# Supplementary Note: Sequence Changes in a Nanobody Directed at YtkK

The target is the putative oxidoreductase YtkK; the sequence used may be one domain of it. The binder is a nanobody, and both chains are numbered sequentially as shown.

Target sequence: MRHALITAGSKGLGRKVTETLLAKGYSVTVNYRQDEEAVSRLKEACPDCLDRLQFVKGDVTKKEDLLRIAEAALNRFGRIDFLINNAGPYIFERKKLADYTDDEWYGMLEGNLSAVFHLFKAVIPIMRKQQFGRIITYGFQGAAHAPGWLHRSAFGAAKVGLASLTKTIAIEEAEFGITANMVCPGDIVGDMKEASIEEARMRIGKEKTPIGRSGTGEDIARIIAFLCEENSDLVTGTVIEATGGLNVINKNQTT

Starting nanobody: QVQLQESGGGSVQAGGSLTLSCAASGYPFILAARGWFRQAPGKENEGVAAISSILKETTYADSVKGRFTISRDNAKDTVYLRMNSLKPEDTAIYYCASILNRRLRRSNVFYWGQGTQVTVSS

Modelled complex:
Amino acid sequence: MRHALITAGSKGLGRKVTETLLAKGYSVTVNYRQDEEAVSRLKEACPDCLDRLQFVKGDVTKKEDLLRIAEAALNRFGRIDFLINNAGPYIFERKKLADYTDDEWYGMLEGNLSAVFHLFKAVIPIMRKQQFGRIITYGFQGAAHAPGWLHRSAFGAAKVGLASLTKTIAIEEAEFGITANMVCPGDIVGDMKEASIEEARMRIGKEKTPIGRSGTGEDIARIIAFLCEENSDLVTGTVIEATGGLNVINKNQTT
Amino acid sequence: QVQLQESGGGSVQAGGSLTLSCAASGYPFILAARGWFRQAPGKENEGVAAISSILKETTYADSVKGRFTISRDNAKDTVYLRMNSLKPEDTAIYYCASILNRRLRRSNVFYWGQGTQVTVSS
């Protein structure tokens, strides 16, 4: 039975990925930081999944927690086939680089780039022994091309670096049956993070995307589930943007 | 390269005790469990005990539960197998191993030690 380790998988986009992988019959280890109510809600939503579901509390910005999370996953299910790097700390305050503190800079690098590096080092040897692995990272629209992103200096730098690292791992580990790909969600906010595509189609009103509906957590989860399939091995080293055709970075920027 | 070096083997009377040690050197896989397998004369290699790296969760073969204890000293990169109430059936070459997880499967072994003889006489 294939097993997924997902960081920050108890709510939002991560919960929808967790639910999708469980529905496909996989086992899932879900990392979460502190929200016990989200954990309880997920358990209640799939009572038949409990033998295939584990929750591990931990802070992805702490190397010790990352190693403990990965070992707990390995101890519970004996393998790690899918590594879903869903956690991505974010500074919501819009400010220029000159106003960033050292702690904010290093926090973004640690949570969005170094955390993934630590998990790769812990998990890739497992996947090599298995001769199978599926690695998913998260980016933002255009990360593969190193765009400027007003007010998002630390996060943007970390994610551009992660795009390069994802492509590097894809090349280095392909011979062991391991793929690595990045998914870049567009604007998926509030209720839509845990919504179905059907729910998004039924909403009436002011949809701003060229396709005419909001993006949802299901949109992202379906891409990830596809990338994790046995027969998806030709798709590696790619950066997939899911924005509904909308430009989502620098939206308010004028010439 | 990872190298595993066993020590502490020898001869003992039935009912006696021995402690095996296994020191690791090189660049070990950070989550690799450590464990012991044994090969008795004319028998297949079997798993004995394993311990995980961070959480130190253990697995024991049914034949040794309650008599053997695996432990780990992270400061010395050393694992120990304390063997009490030894029986002649425990006579074997004991191999230290670095393994994928704490499940005692030979297919999960990354590196083997050289082995140390344990002999239990009646």

Both the interfaces and the binding outcomes described here come from computation on modelled structures, not from measurement.

The site is mostly helical. Target residues Leu67 to Phe77 supply one stretch, which continues into the loop at Gly78, and Lys121 to Gln130 supply the other. Small and greasy side chains (Leu67, Ala70, Ala122, Pro125, Ile126) lie among polar and charged ones (Arg68, Glu71, Asn75, Lys129). All three nanobody loops take part. CDR1 offers Phe29, Ile30 and Leu31 to the greasy surface, CDR2 runs along Arg68, Glu71 and Asn75, and CDR3 reaches Gly78 and Lys129. Each variant below is compared with the incumbent, the best design at that point.

## 1. Arginine 34 to methionine

Binding by the arginine 34 to methionine variant is predicted to trail that of the incumbent by a wide margin, so the incumbent stays. Arg34, in CDR1, has no steady contact with the target, and the model finds no reliable placement for the variant. The contacts therefore do not explain the result.

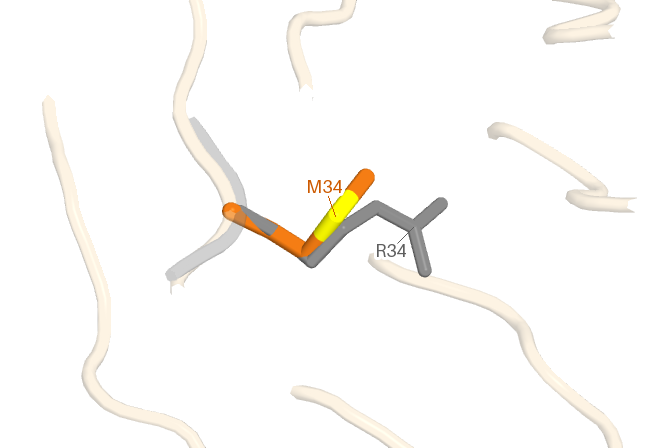
Arginine 34 to methionine, laid onto the earlier design's pose, with the old side chain gray, the new one orange and target residues, where drawn, blue; here none is close enough to be drawn. Dashes in these pictures mark polar contacts in a single prediction; the text goes by what most predictions agree on, which may be fewer bonds.

## 2. Leucine 100 to valine

The predicted effect of leucine 100 to valine on binding is negative, and the mutation is not kept. In CDR3, Leu100 lies against target Ile126 and Lys129; Val100 keeps only Lys129. Elsewhere, binder Leu31 gains target Leu67 while Arg103 loses Gly78. Valine's shorter side chain probably covers less of the greasy surface at Ile126.

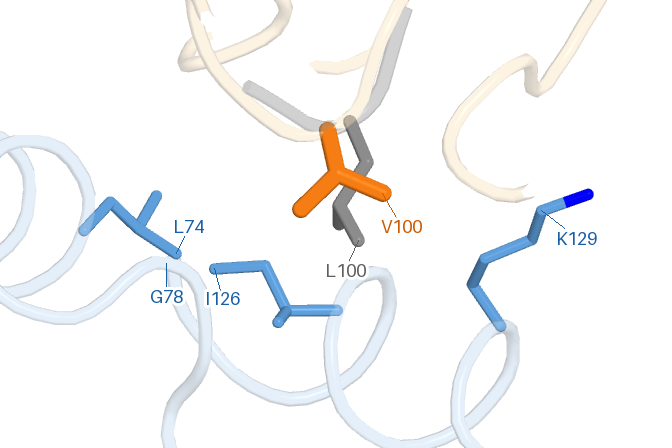
Leucine 100 to valine, with target residues Leu74, Gly78, Ile126 and Lys129.

## 3. Arginine 103 to histidine

With arginine 103 to histidine in place, the target is predicted to be engaged about as well as by the incumbent, which is retained. The CDR3 arginine's side chain hydrogen-bonds to the backbone of target Arg76 and touches Phe77 and Gly78. The histidine bonds instead to the backbone of Asn75 and loses those two contacts. Both side chains are polar, so one hydrogen bond may roughly stand in for the other.

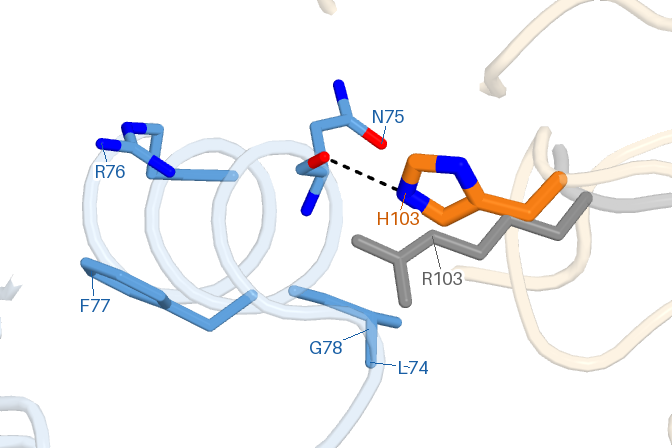
Arginine 103 to histidine, with target residues Leu74, Asn75, Arg76, Phe77 and Gly78.

## 4. Leucine 55 to phenylalanine

Applied to the incumbent, leucine 55 to phenylalanine is predicted to disfavor binding, and it is dropped. This CDR2 residue keeps all its own contacts: target Arg68, Glu71 and Ala72, plus a hydrogen bond from its backbone to Glu71. The changes are in its neighbors. Ser52 no longer rests against Glu71, Leu100 exchanges Lys129 for Leu74, and Arg103 loses Gly78. The bulkier ring may be disturbing the surrounding fit.

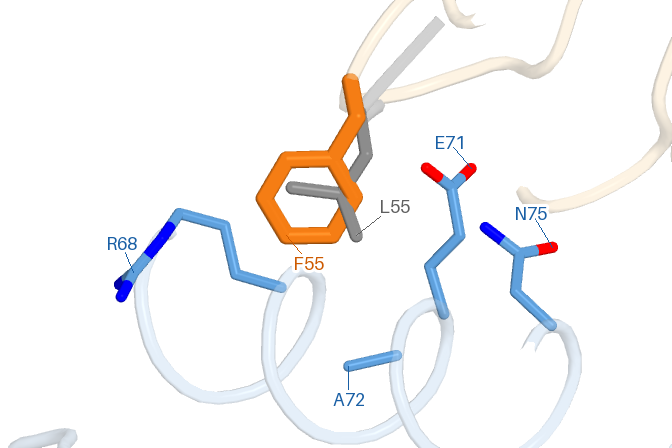
Leucine 55 to phenylalanine, with target residues Arg68, Glu71, Ala72 and Asn75.

## 5. Leucine 31 to phenylalanine

With leucine 31 to phenylalanine in place, the binder is predicted to underperform the incumbent by a large margin, and the incumbent is unchanged. Leu31, in CDR1, nestles against target Ala70, Glu71 and Ala122. No dependable placement emerges for the phenylalanine variant, so its new contacts are unknown. A larger aromatic side chain may not fit where leucine does.

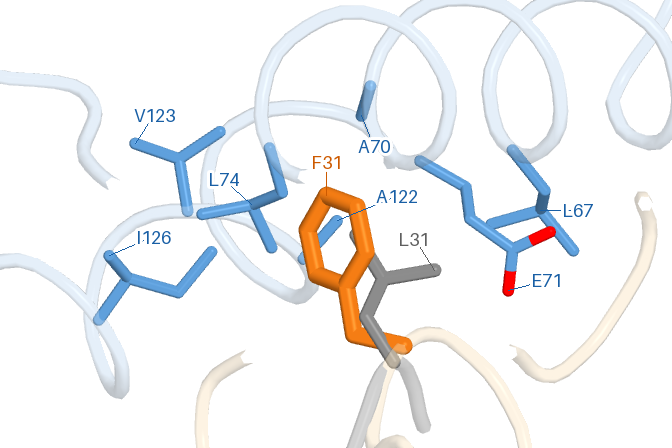
Leucine 31 to phenylalanine, with target residues Leu67, Ala70, Glu71, Leu74, Ala122, Val123 and Ile126.

## 6. Serine 53 to tyrosine

Binding by the serine 53 to tyrosine variant is predicted to trail that of the incumbent, and serine is kept. In CDR2, residue 53 hydrogen-bonds to target Glu71 through its backbone, and that bond survives. The tyrosine side chain adds no listed contact, while neighboring Ser52 loses its own hydrogen bond to Glu71. Tyrosine's much greater size may be what disturbs the neighbor.

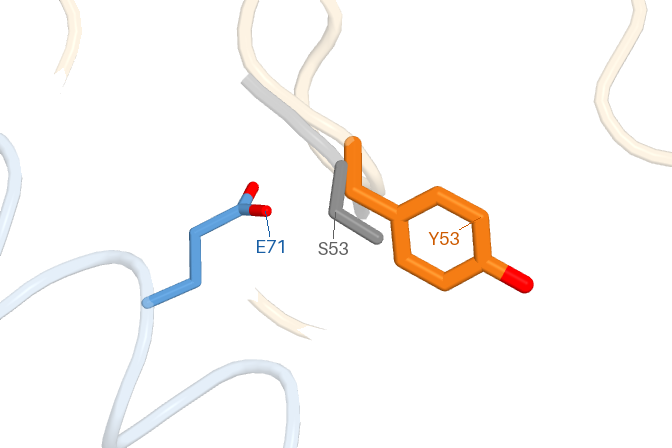
Serine 53 to tyrosine, with target residue Glu71.

## 7. Isoleucine 54 to asparagine

The predicted effect of isoleucine 54 to asparagine on binding is strongly negative, so the incumbent carries on. Ile54, in CDR2, lies against target Arg68 and Glu71 and hydrogen-bonds to Glu71 through its backbone. The variant has no trustworthy placement. Asparagine is polar and shorter, and probably cannot replace isoleucine's greasy contact.

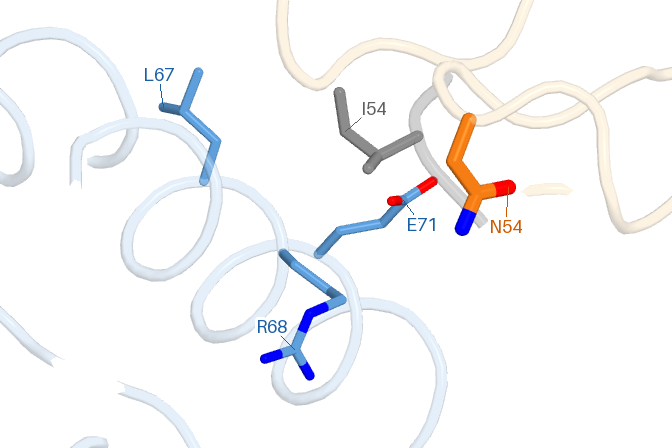
Isoleucine 54 to asparagine, with target residues Leu67, Arg68 and Glu71.

## 8. Serine 52 to lysine, isoleucine 54 to threonine, serine 107 to asparagine

With serine 52 to lysine, isoleucine 54 to threonine and serine 107 to asparagine in place, the target is predicted to be engaged far worse than by the incumbent, which remains. Ser52 hydrogen-bonds to target Glu71 and Asn75, Ile54 lies against Arg68 and Glu71, and Ser107, in CDR3, only grazes Lys129. The model settles on no clear placement. Threonine gives up some of isoleucine's greasy surface, but the three mutations cannot be separated.

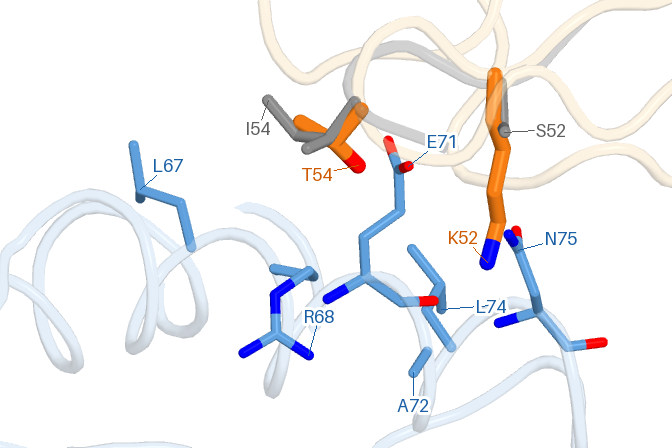
Isoleucine 54 to threonine and serine 52 to lysine, laid onto the earlier design's pose, with target residues Leu67, Arg68, Glu71, Ala72, Leu74 and Asn75.

## 9. Isoleucine 30 to aspartate, serine 52 to tyrosine, arginine 102 to lysine

Applied to the incumbent, isoleucine 30 to aspartate, serine 52 to tyrosine and arginine 102 to lysine are together predicted to disfavor binding strongly, and none is kept. Ile30 rests on target Leu67, Ser52 hydrogen-bonds to Glu71 and Asn75, and Arg102 is only marginally in reach of Asn75. Placement of the variant is unreliable. A charged aspartate suits greasy Leu67 poorly, though its share of the loss is unknown.

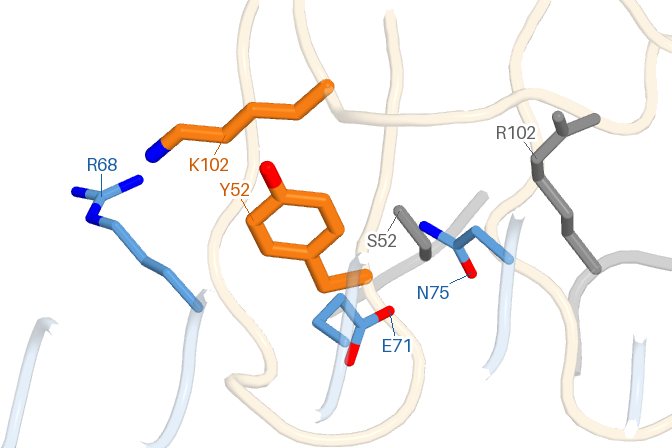
Serine 52 to tyrosine and arginine 102 to lysine, with target residues Arg68, Glu71 and Asn75.

## 10. Leucine 55 to histidine, lysine 56 to arginine, glutamate 57 to asparagine

With leucine 55 to histidine, lysine 56 to arginine and glutamate 57 to asparagine in place, the binder is predicted to underperform the incumbent by far, and the incumbent stands. Leu55 covers target Arg68, Glu71 and Ala72; Lys56 is at the edge of Glu71; Glu57 hydrogen-bonds to Asn75. The variant's pose is uncertain. Histidine is more polar than leucine, which may weaken the greasy contact, but no single mutation can be blamed.

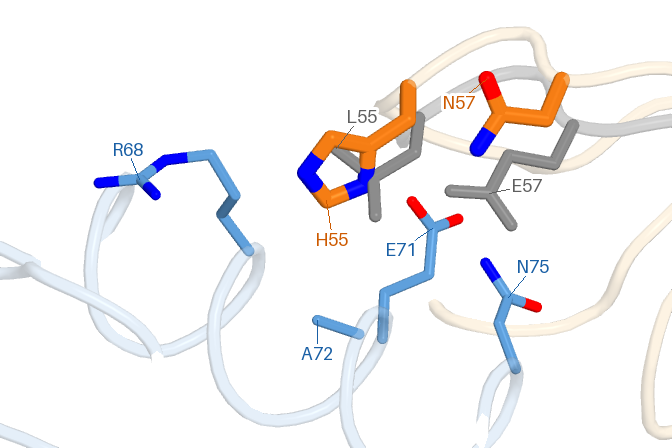
Leucine 55 to histidine and glutamate 57 to asparagine, with target residues Arg68, Glu71, Ala72 and Asn75.

## 11. Arginine 102 to leucine

Binding by the arginine 102 to leucine variant is predicted to surpass that of the incumbent, and this variant becomes the new incumbent. The CDR3 arginine has only marginal contact with target Asn75, whereas leucine rests firmly against it. This comes despite two losses: the hydrogen bond from Glu57 to Asn75 and the contact of Arg103 with Gly78. Leucine can probably settle there without needing a partner for a charge.

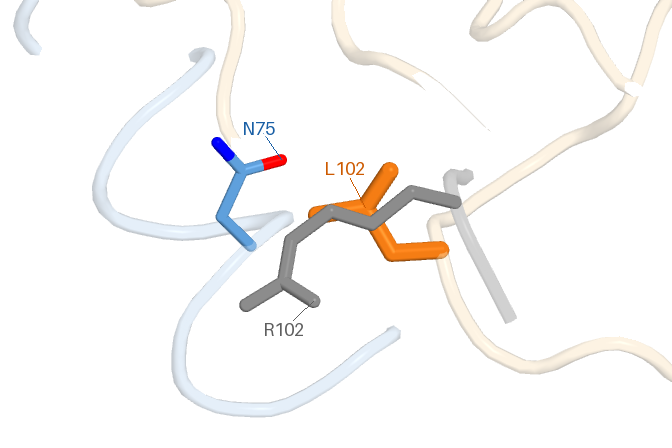
Arginine 102 to leucine, with target residue Asn75.

## 12. Phenylalanine 29 to alanine, arginine 34 to methionine, serine 107 to lysine

The predicted combined effect of phenylalanine 29 to alanine, arginine 34 to methionine and serine 107 to lysine on binding is positive, and all three are carried forward. In CDR1, Phe29 touches target Pro125 and Ile126, while Ala29 keeps only Pro125. Nearby, Ile30 gains Lys121, and Leu31 gains Leu74 and Ile126. Residue 34 still has no steady contact, and residue 107 still only brushes Lys129. The smaller alanine may let its neighbors sit closer, but the credit cannot be divided. Methionine 34, heavily disfavored alone in the starting design, is accepted in this combination.

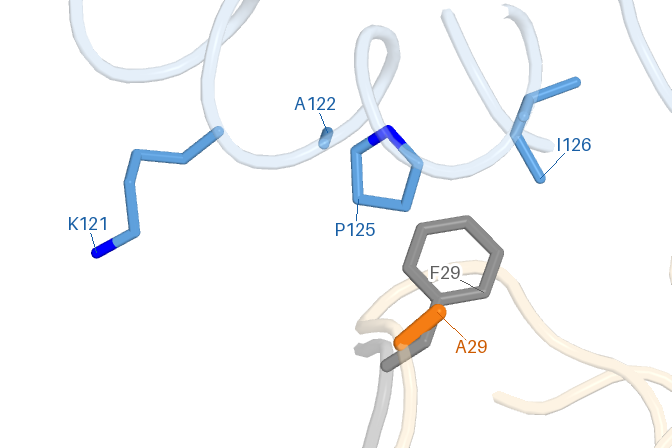
Phenylalanine 29 to alanine, with target residues Lys121, Ala122, Pro125 and Ile126.

## 13. Isoleucine 30 to valine

With isoleucine 30 to valine in place, the target is predicted to be engaged about as well as by the incumbent, so isoleucine stays. It touches target Leu67, Lys121 and Ala122; valine keeps Leu67 and Ala122. Both side chains are greasy and similar in shape, which may explain the small difference.

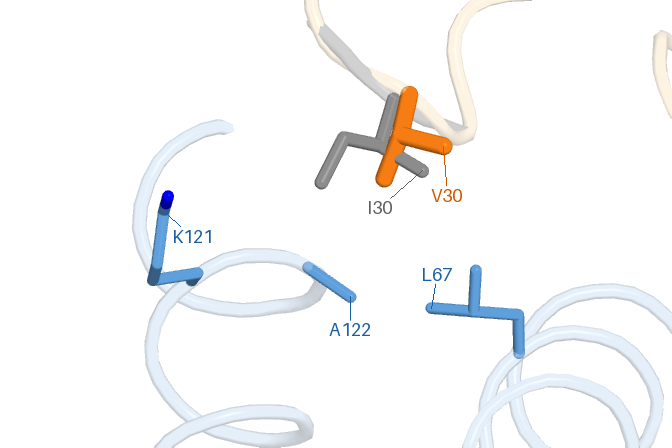
Isoleucine 30 to valine, with target residues Leu67, Lys121 and Ala122.

## 14. Alanine 29 to serine

Applied to the incumbent, alanine 29 to serine is predicted to favor binding, and the serine variant takes over as incumbent. Ser29 keeps the contact with target Pro125, and its side chain adds a hydrogen bond to the backbone of Ala122. Leu31 gains Val123 but loses Leu74, and Ile30 loses Lys121. The added polar contact is the likeliest reason for the gain.

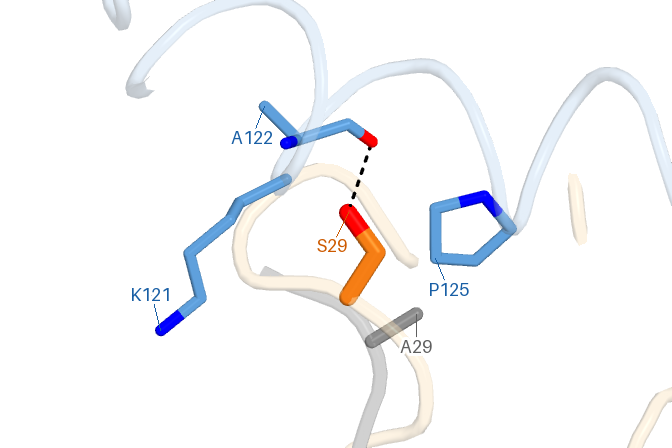
Alanine 29 to serine, with target residues Lys121, Ala122 and Pro125.

## 15. Serine 29 to phenylalanine, isoleucine 54 to valine, arginine 106 to proline

With serine 29 to phenylalanine, isoleucine 54 to valine and arginine 106 to proline in place, the binder is predicted to underperform the incumbent by a wide margin, and all three are discarded. Phenylalanine would lose serine's hydrogen bond to the backbone of target Ala122. Ile54 now touches Leu67 as well as Arg68 and Glu71, and Arg106, in CDR3, has no steady contact. With no credible placement and three simultaneous mutations, the cause stays open.

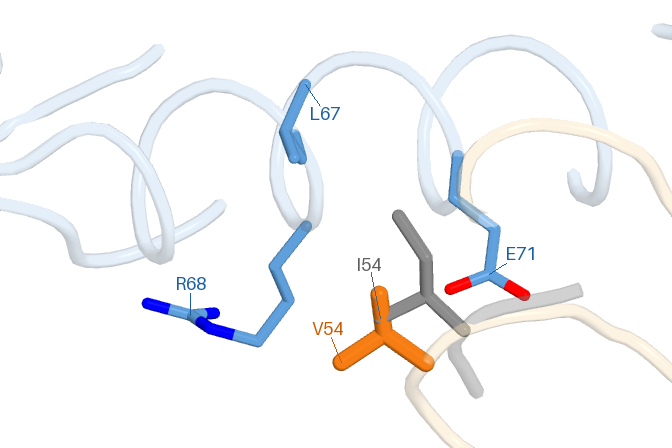
Isoleucine 54 to valine, with target residues Leu67, Arg68 and Glu71.

## 16. Leucine 55 to glutamine, asparagine 101 to histidine, lysine 107 to methionine

Binding by the variant with leucine 55 to glutamine, asparagine 101 to histidine and lysine 107 to methionine is predicted to trail that of the incumbent by a large margin, and the incumbent holds. Gln55 keeps target Arg68 and the backbone hydrogen bond to Glu71 but loses Ala72. His101 preserves asparagine's contacts with Leu74 and Gly78, and residue 107 still barely reaches Lys129. Elsewhere, Leu31 loses Val123 and Ile126, and Ser52 loses its hydrogen bond to Glu71. Polar glutamine probably suits Ala72 less well than leucine, but the mutations were not tested apart.

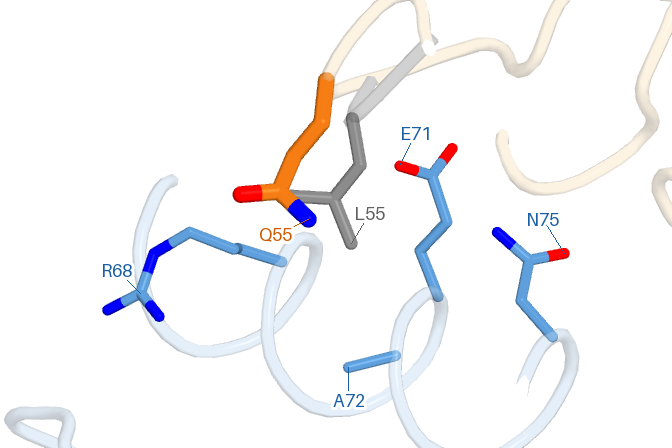
Leucine 55 to glutamine, with target residues Arg68, Glu71, Ala72 and Asn75.

## 17. Phenylalanine 110 to aspartate

The predicted effect of phenylalanine 110 to aspartate on binding is strongly negative, and phenylalanine is retained. In CDR3, Phe110 lies against target Lys129; aspartate forms a salt bridge with the same lysine. Meanwhile Ser29 loses both its hydrogen bond to Ala122 and its contact with Pro125, and Leu31 loses Val123. The new charge pair apparently does not repay the loss of a large aromatic surface.

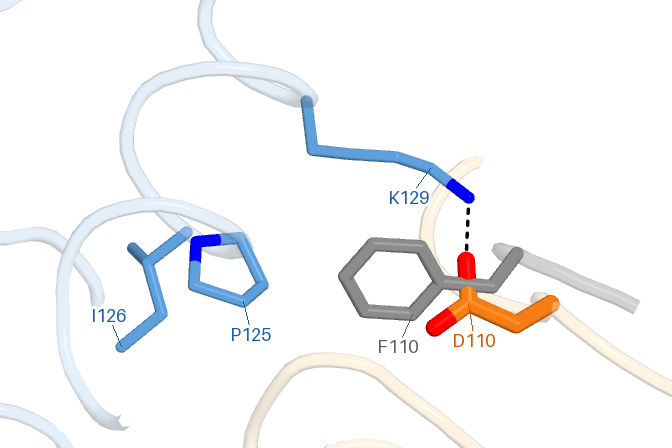
Phenylalanine 110 to aspartate, with target residues Pro125, Ile126 and Lys129.

## Final design

The best design overall is the serine 29 variant, which also carries methionine 34, leucine 102 and lysine 107. It is predicted to bind far better than the starting nanobody, with a confidently placed interface.

Final nanobody: QVQLQESGGGSVQAGGSLTLSCAASGYPSILAAMGWFRQAPGKENEGVAAISSILKETTYADSVKGRFTISRDNAKDTVYLRMNSLKPEDTAIYYCASILNLRLRRKNVFYWGQGTQVTVSS

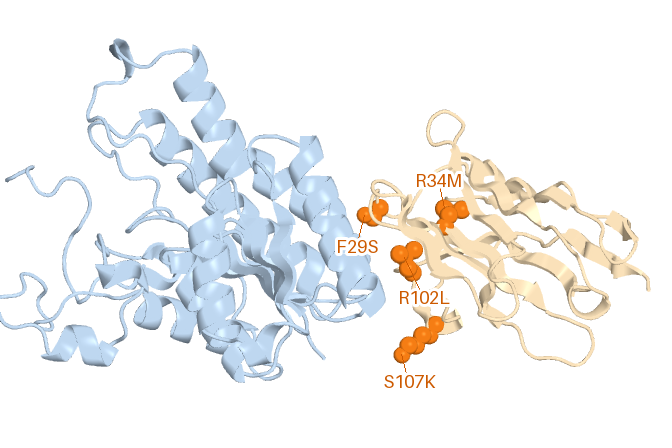
The whole final complex, with the target pale blue, the binder pale orange and the side chains that differ from the start shown as orange spheres.

## What this target wants from a binder

The predictions favor a compact, greasy CDR1 against the target's helices. Leucine is preferred to phenylalanine at 31, while isoleucine and valine serve about equally at 30. At 29, serine improves on alanine, consistent with its hydrogen bond to Ala122; how phenylalanine compares there was never isolated.

In CDR2, the predictions favor isoleucine over asparagine at 54, leucine over phenylalanine at 55 and serine over tyrosine at 53. Polar replacements at 55 appear only in losing combinations, so the case against them is suggestive. Ser52 repeatedly contacts Glu71, but its replacements were never tested alone.

In CDR3, leucine is favored over valine at 100 and over arginine at 102, and phenylalanine over aspartate at 110. Position 103 tolerates arginine or histidine. Asn101 and Val109 also make contacts in the final model, to Gly78 and Lys129 respectively, but neither was tested alone.

The predictions caution against adding bulk at 31, 53 or 55, and against trading the greasy contact at 54 or the aromatic one at 110 for polarity or charge. Methionine 34 needs particular care: its predicted effect depends on the surrounding sequence, and the contacts do not show why.